User: I want to learn what makes a nanobody better against one target, an ATPase from Microbacteriaceae; the chain shown may be only one domain of it. Here are the sequences, with residues numbered sequentially along each chain.
Target: MLEDLVVTSTVEIDASAERVWAVVTDPEAAREYLFGTNLDADWTVGGALRWSGEWQGRPYEDHGTVLEIDPPRRLVHTHFSPRRTSGLEPDDHHTLTWTLEGSSDGPTTLSLSQDNNATPESAAHAKGVWDSLVAKVKEIAERA
Starting nanobody: EVQLVESGGGLVQAGGSLRLSCVASGIDVGENTMAWYRQPPGNERDWVATIRREYTFYADSVKGRFTVSRDNAKNTLYLQMNSLEPEDTATYYCWDYDDDIWGQGTLVTVSS

The predicted pose of the binder on its target:
């Protein structure tokens, strides 16, 4: 049975929500917190997201769509990776939810949730990866 | 048929080091997202580290002490474990995320 397990990674950032939002949506900052992956995003509802790069001489490309966007508080988007062997496994399709809570002057609590994790083990893996991602967002956002 | 075979476990004193190996067949270790997990005696299986593409990720409890890597020519995943503590005692498993295949595990015992 493929049940929807949701993982959430949370970090407190000593910066305003507007600063954190700017980091999350900036393609150059995204290249850093996405560990070298390039992000090409249309930040409007229905807008396309494309994650791309090259690994061992082979290009990769994942796709998504913005479902909700409410600056500087909330971003919901999909993520799809067509590279998986079957192409239709539950772990190929996710909805990611970003929330920024706190006063406009900071600090900001940033949460990132990912749905559709097929097993507790894959959920733990995903949480570990997203913990590292939000820690990097914190690092970038706290730079002077 | 995908198979993962761990080795390199054993008894080591606290502060010591071990390198675990996971030899893969039926997949290309360099193409897949691979991970290490561990199961302490009587406890649940815990995530330790993931290697995905050129990036590595670690559980907080092992960060700075453990390093995951791979040798594509040998089709082998490694876990270098340094500054070992008794709390690191567990059966260590490698996991192929893309195929949801586990190895049989290798036991690491860290004595004080």
């Amino acid at each position: 049975m493929l049940e929807d397990l949701v993982v959430t990674s949370t970090v407190e950032i000593d910066a305003s929500a507007e600063r954190v939002w700017a980091v999350v949506t900036d393609p150059e900052a995204a290249r850093e917190y996405l560990f070298g992956t390039n992000l090409d995003a249309d930040w409007t509802v229905g807008g396309a997201l494309r994650w791309s790069g090259e690994w061992q001489g082979r290009p990769y490309e994942d796709h998504g769509t913005v479902l909700e966007i409410d600056p500087p508080r909330r971003l919901v988007h999909t993520h799809f990776s067509p590279r998986r062997t079957s192409g239709l496994e539950p772990d190929d399709h996710h909805t990611l939810t970003w929330t920024l809570e706190g006063s406009s002057d900071g600090p900001t609590t940033l949460s990132l949730s990912q749905d559709n994790n097929a097993t507790p083990e894959s959920a733990a893996h995903a949480k570990g990866v997203w913990d590292s991602l939000v820690a990097k967002v914190k690092e970038i956002a706290e730079r002077a | 048929e995908v198979q993962l075979v761990e080795s390199g476990g054993g008894l080591v004193q606290a502060g010591g080091s071990l390198r675990l190996s996971c030899v893969a067949s039926g997949i290309d270790v360099g193409e897949n997202t691979m991970a290490w997990y561990r199961q302490p005696p009587g406890n649940e299986r815990d995530w330790v580290a993931t290697i995905r593409r050129e990036y590595t990720f670690y559980a907080d409890s092992v960060k700075g002490r453990f390093t995951v890597s791979r040798d594509n020519a040998k089709n082998t995943l490694y876990l270098q474990m340094n500054s070992l503590e008794p709390e690191d005692t567990a059966t260590y498993y490698c996991w192929d995320y893309d195929d949801d295949i586990w190895g049989q595990g290798t036991l690491v015992t860290v004595s004080s």
How does the starting design sit?

Expert: All structures and outcomes here are computed from interface scores, not measured by experiment, so whether any of these designs really binds is unknown. In the model, the nanobody lies across a target helix containing E121, H125 and V129, a strand surface with W55, R58 and Y60, and the loop around F35. From the binder's CDR1, E31 forms a salt bridge with target R58. In CDR2, T50 hydrogen-bonds to H125, R53 lies against W55 and Y60, E54 against W55, Y55 against F35, and F57 against F35, V129 and S132. In CDR3, W95 covers S122 and H125, and Y97 also rests on H125. Framework residues Y37 and W102 meet E121, while W47 meets H125 and G128.

User: Take Y97F first. What does removing that hydroxyl do?

Expert: Y97 is a CDR3 residue whose ring lies on target H125. The substitution is predicted to be neutral: the mutant scores about the same, so the starting design remains the running best. F97 stays against H125, adds contact with R84, and its backbone hydrogen-bonds to R84. Binder W47 also reaches A124. The aromatic ring is kept, which probably explains why so little changes.

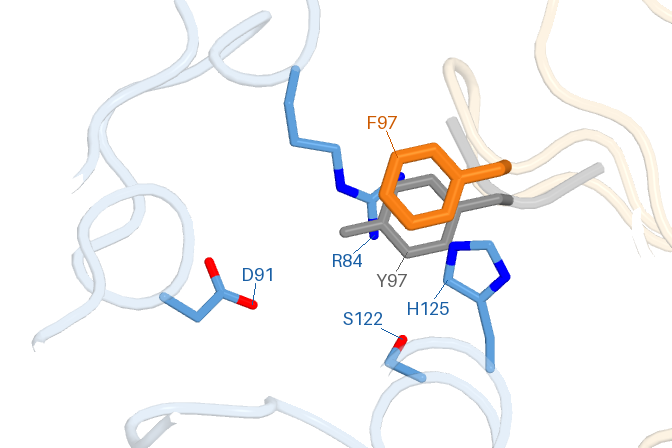
Close-up of Y97F, with the old side chain in gray, the new one in orange and target residues, including H125 and R84, in blue. In every panel, a dashed line is a polar contact in that particular model; the text follows the consensus of the predictions, so the two can differ.

User: Next is F57R, in CDR2. What is F57 doing before the change?

Expert: It fills a patch made by target F35, V129 and S132. By the model, the arginine mutant is far less likely to bind, and the starting design stays in place. The prediction doesn't settle on a trustworthy placement for R57, so no new contacts can be read. A likely reason is that a charged side chain is a poor replacement for an aromatic one beside F35 and V129.

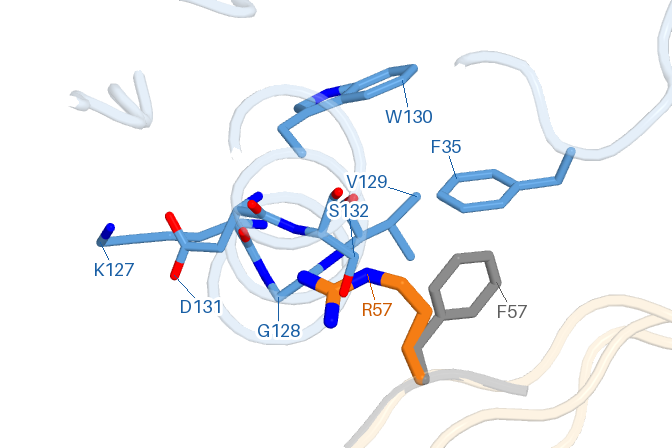
Close-up of F57R, laid onto the earlier design's pose, near target F35, V129 and S132.

User: What about G30H, in CDR1?

Expert: G30 has no side chain to offer and only grazes target W55 and Q56. The histidine mutant is superior by the score and becomes the running best. H30 now lies against both residues, with a hydrogen bond from its side chain to Q56 and one from its backbone to W55. The gain plausibly comes from putting a polar, aromatic side chain where there was none.

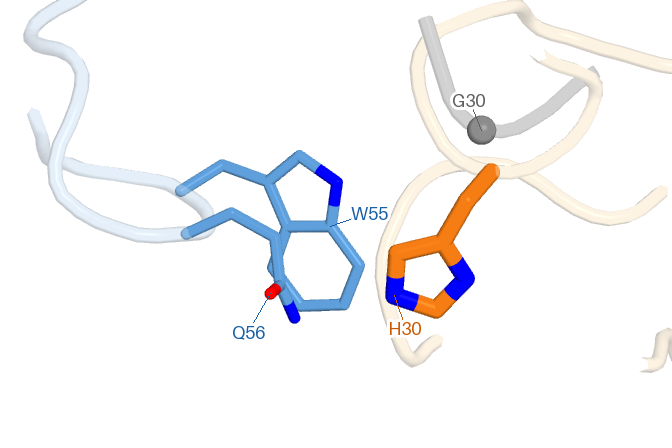
Close-up of G30H beside target W55 and Q56.

User: On that background, consider F57S+D99K. One is in CDR2, the other in CDR3.

Expert: F57 still covers F35, V129 and S132, while D99 makes only slight contact with target T85. The double mutant is predicted to bind far more weakly, and the G30H design is kept. Neither new residue has a reliable modelled placement. Serine is small and polar, so losing the aromatic contact may well contribute, in line with F57R. Still, the two substitutions came together, and this mutant can't say how much of the harm belongs to D99K.

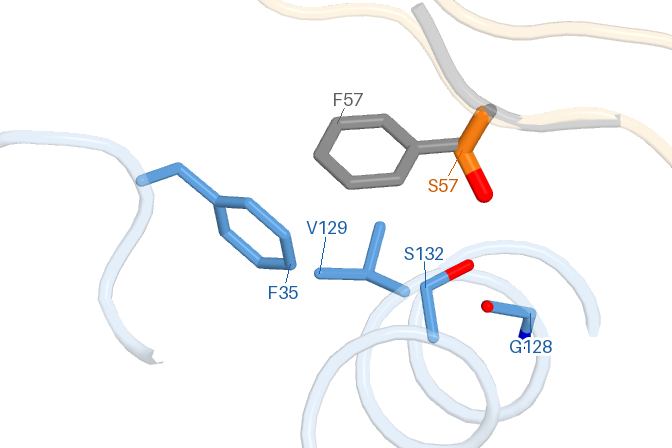
Close-up of F57S, laid onto the earlier design's pose, near target F35, V129 and S132.

User: Now E54D, which keeps the charge but shortens the side chain.

Expert: E54 sits in CDR2 against target W55. This substitution is predicted to be beneficial, so D54 joins H30 in the running best. D54 rests on W55 just as the glutamate does, and no other contact is recorded as changing. The shorter acid may simply fit better there, but the contacts themselves don't explain the gain.

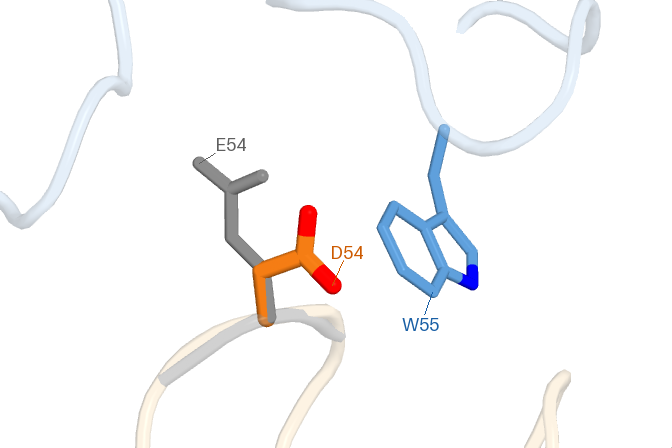
Close-up of E54D beside target W55.

User: Then N32D, in CDR1. That swaps a neutral side chain for a negative one of similar size.

Expert: N32 has only a marginal contact with target R83, and another arginine, R84, is close by. The change is predicted to strengthen binding, and D32 is carried forward. It forms a salt bridge with R84. Elsewhere, binder D99 also gains a salt bridge with R84, the backbone of Y97 hydrogen-bonds to R83, and R45 reaches E121. Opposite charges probably account for much of the improvement.

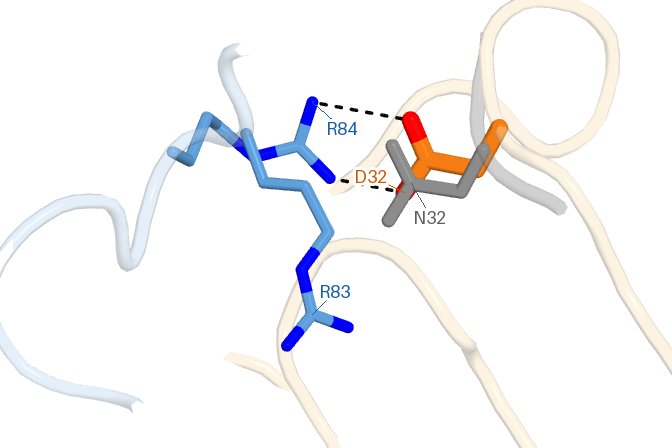
Close-up of N32D near target R83 and R84.

User: If negative charge can pair with those arginines, what happens with Y97E?

Expert: In the running best, Y97 lies on both R83 and H125, and its backbone hydrogen-bonds to R83. The glutamate mutant is far inferior by the score, so Y97 stays. E97 merely brushes R83 and H125, the backbone hydrogen bond is gone, and binder E31 no longer lies against R58, although that residue is unchanged. Here a negative charge apparently doesn't make up for the lost aromatic surface, which fits the neutral result for Y97F.

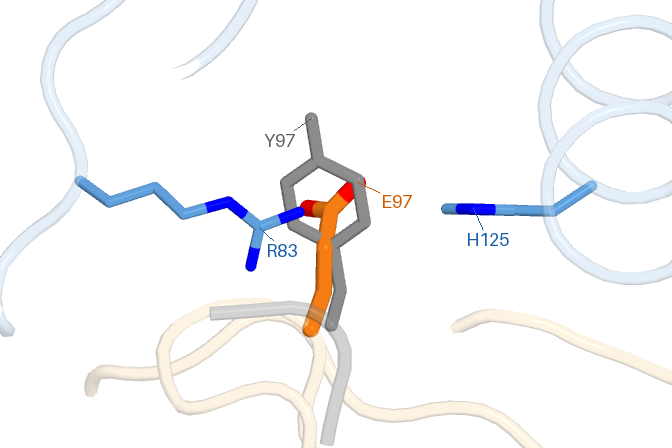
Close-up of Y97E near target R83 and H125.

User: Two neighbouring acids in CDR3 come next: D99Y+D100Y.

Expert: D99 has its salt bridge with target R84. D100 is close to target E89, which carries the same charge, so its position looks less comfortable. Together the tyrosines are predicted to be strongly deleterious, and both aspartates remain. The model gives no dependable placement for either new side chain. Losing the negative charge opposite R84 is one possible cause, but the pair can't show which substitution does the damage.

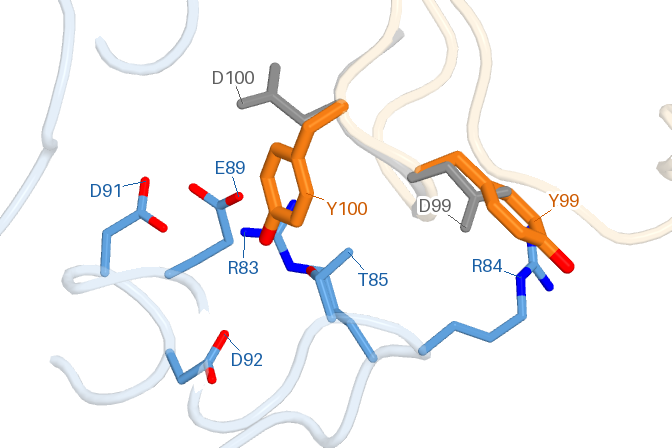
Close-up of D99Y+D100Y, laid onto the earlier design's pose, near target R84, T85 and E89.

User: D99E tests position 99 alone and keeps the charge. How does it fare?

Expert: The residue being replaced is the one paired with R84. By the model, the mutant is about as likely to bind as its parent, and the running best is unchanged. E99 only skims R84 and T85, and the salt bridge is no longer seen. The contacts therefore don't explain why the score holds. Keeping a negative charge near R84 may be enough, but that is a guess.

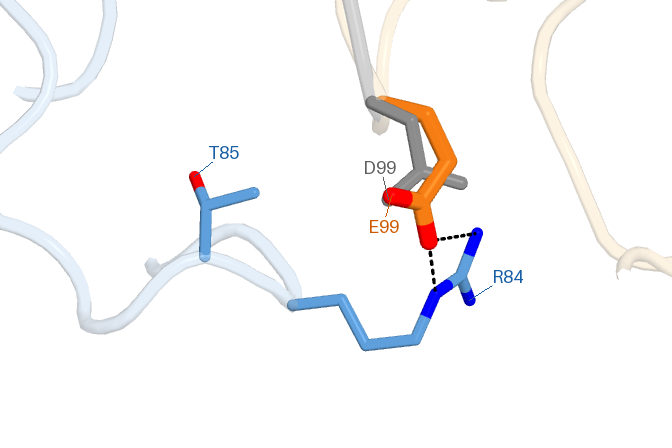
Close-up of D99E near target R84 and T85.

User: Back to CDR2 with T50K.

Expert: T50 is a small residue that touches target H125 and hydrogen-bonds to it. Lysine is predicted to weaken binding by a large margin, so the threonine stays. No reliable contacts can be assigned to K50. A long, positively charged side chain probably suits this place beside H125 poorly.

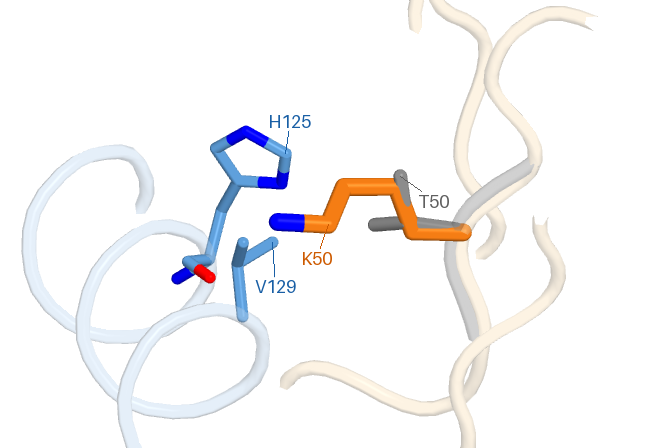
Close-up of T50K, laid onto the earlier design's pose, near target H125 and V129.

User: And T50V? Valine is nearly the same size as threonine.

Expert: That makes it a useful comparison, because the main thing removed is the hydroxyl group, and with it the hydrogen bond to H125. The valine mutant, too, is predicted to bind far more weakly, and T50 is retained. Its placement is again too uncertain to read. Similar size is evidently not sufficient in the model, which suggests that threonine's polarity matters here.

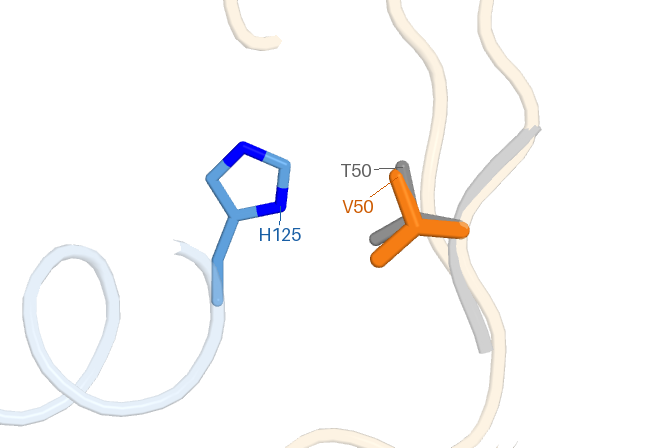
Close-up of T50V, laid onto the earlier design's pose, near target H125.

User: Consider T33H, at the CDR1 position beside the improved ones.

Expert: T33 makes only a glancing contact with target H125. Even so, histidine is far inferior by the score, and the running best keeps T33. H33 has no steady contact with the target. Losing such a small contact doesn't explain so large a drop. The bigger ring may be hard to accommodate, but the contacts can't confirm it.

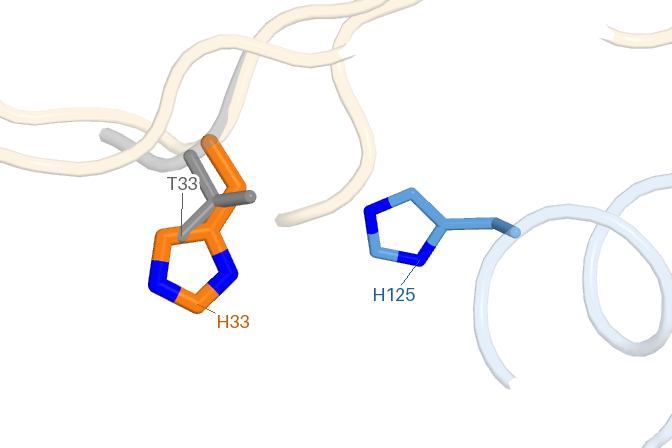
Close-up of T33H near target H125.

User: What does R53V do?

Expert: R53, in CDR2, lies across target W55 and Y60. Its replacement is predicted to be highly deleterious, so the arginine stays. V53 still touches W55 but loses Y60. The likely reason is reach: valine is shorter, and it also lacks arginine's charge and hydrogen-bonding groups.

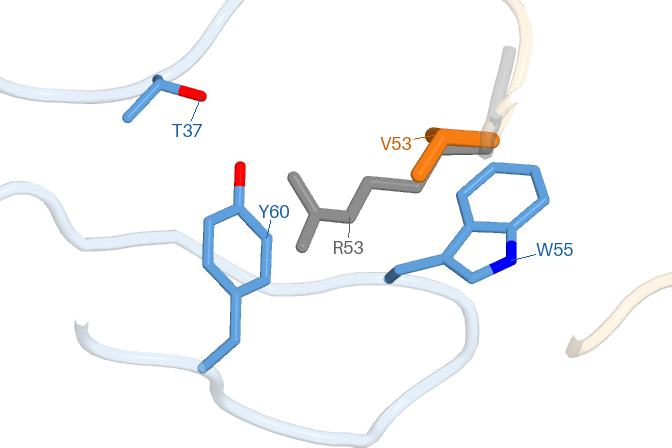
Close-up of R53V near target W55 and Y60.

User: Y55W exchanges one aromatic residue for a larger one. Does the model accept it?

Expert: Y55 rests on F35 in the target loop. The tryptophan mutant is less likely to bind, by the model, though the loss is not as severe as for R53V. Y55 is kept. W55 of the binder, not to be confused with the target's W55, still covers F35 and even gains a hydrogen bond to that residue's backbone. On contacts alone it should do no worse, so they leave the result unexplained.

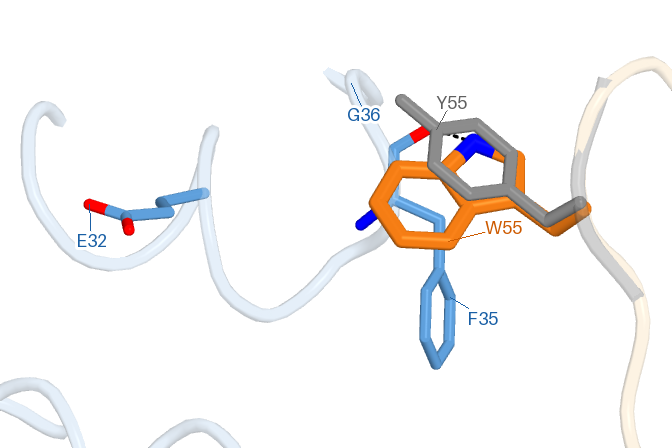
Close-up of Y55W near target F35 and G36.

User: Next is a pair, E31L+R52M. One breaks up a charge pair, doesn't it?

Expert: Yes. E31 has a salt bridge with target R58, whereas R52 has no steady contact with the target. The double mutant is predicted to bind more tightly, and both substitutions enter the running best. L31 lies against Q56 and R58, and M52 reaches F35. The unchanged R53 gains hydrogen bonds to T37 and to the backbone of F35, while R45 loses its contact with E121. Added nonpolar contact may outweigh the lost salt bridge, but the two substitutions can't be credited separately.

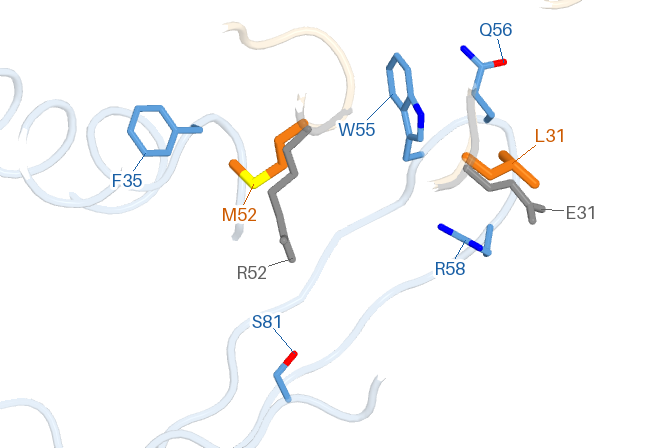
Close-up of E31L+R52M near target F35, Q56 and R58.

User: And D32W+Y55S, on top of that?

Expert: D32 holds the salt bridge with R84, and Y55 lies on F35. The pair is predicted to be neutral overall, so neither substitution is carried forward. W32 spreads over W55, R58, Y60 and R83, while S55 still touches F35. Binder R45 regains E121, H30 bonds to R58 and D54 to W55, but H30 gives up its backbone bond to W55, and both H30 and L31 leave Q56. New aromatic contact may be offsetting the lost charge pair, though the separate effects are hidden.

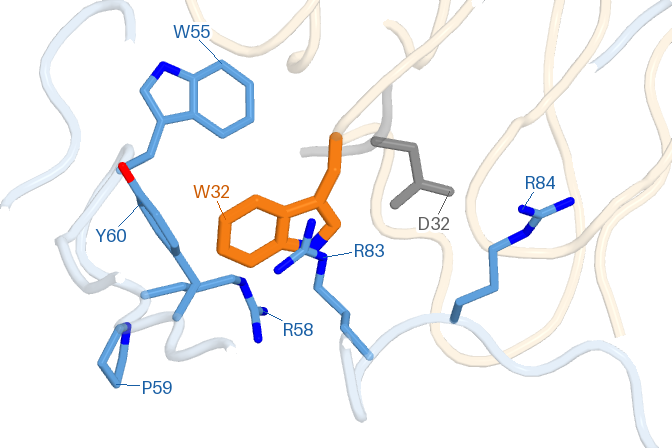
Close-up of D32W near target W55, R58, Y60, R83 and R84.

User: Which design stands at the end of these trials?

Expert: The one carrying G30H+E31L+N32D+R52M+E54D. It is predicted to bind far more tightly than the starting design, and the model is confident in its interface.
Final nanobody: EVQLVESGGGLVQAGGSLRLSCVASGIDVHLDTMAWYRQPPGNERDWVATIMRDYTFYADSVKGRFTVSRDNAKNTLYLQMNSLEPEDTATYYCWDYDDDIWGQGTLVTVSS

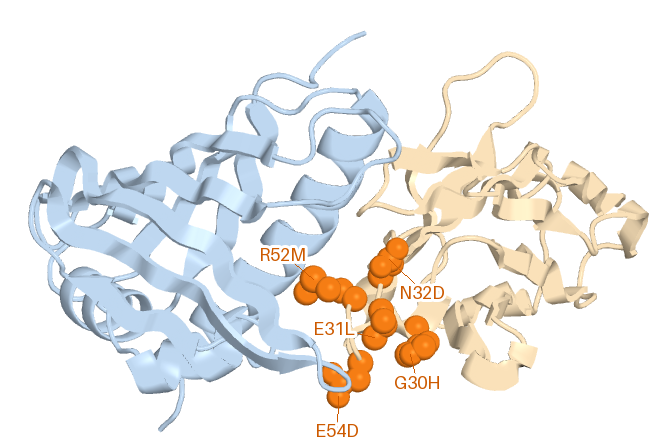
The whole final complex, with the target in pale blue, the binder in pale orange and the side chains that differ from the start as orange spheres.

User: So what does this target want from a binder?

Expert: The predictions favor a small polar residue at T50, facing H125, since both lysine and valine fare badly. At position 57, near F35 and V129, they favor an aromatic side chain; arginine alone is harmful, and serine fails in a pair. Position 97 also wants an aromatic ring, either tyrosine or phenylalanine, rather than glutamate. R53 should keep its long, charged side chain across W55 and Y60.

Around R83 and R84, negative charge helps at position 32. At 99, aspartate and glutamate score alike, while lysine and tyrosine appear only in failed pairs. Histidine suits position 30, and aspartate is preferred to glutamate at 54. Leucine at 31 and methionine at 52 help together, with their shares unknown.

Avoid histidine at 33 and tryptophan at 55; serine at 55 is unresolved because it was paired with D32W. Y37, W47, W95 and W102 also make contacts in the final model, but with no substitutions tried there, their importance remains open.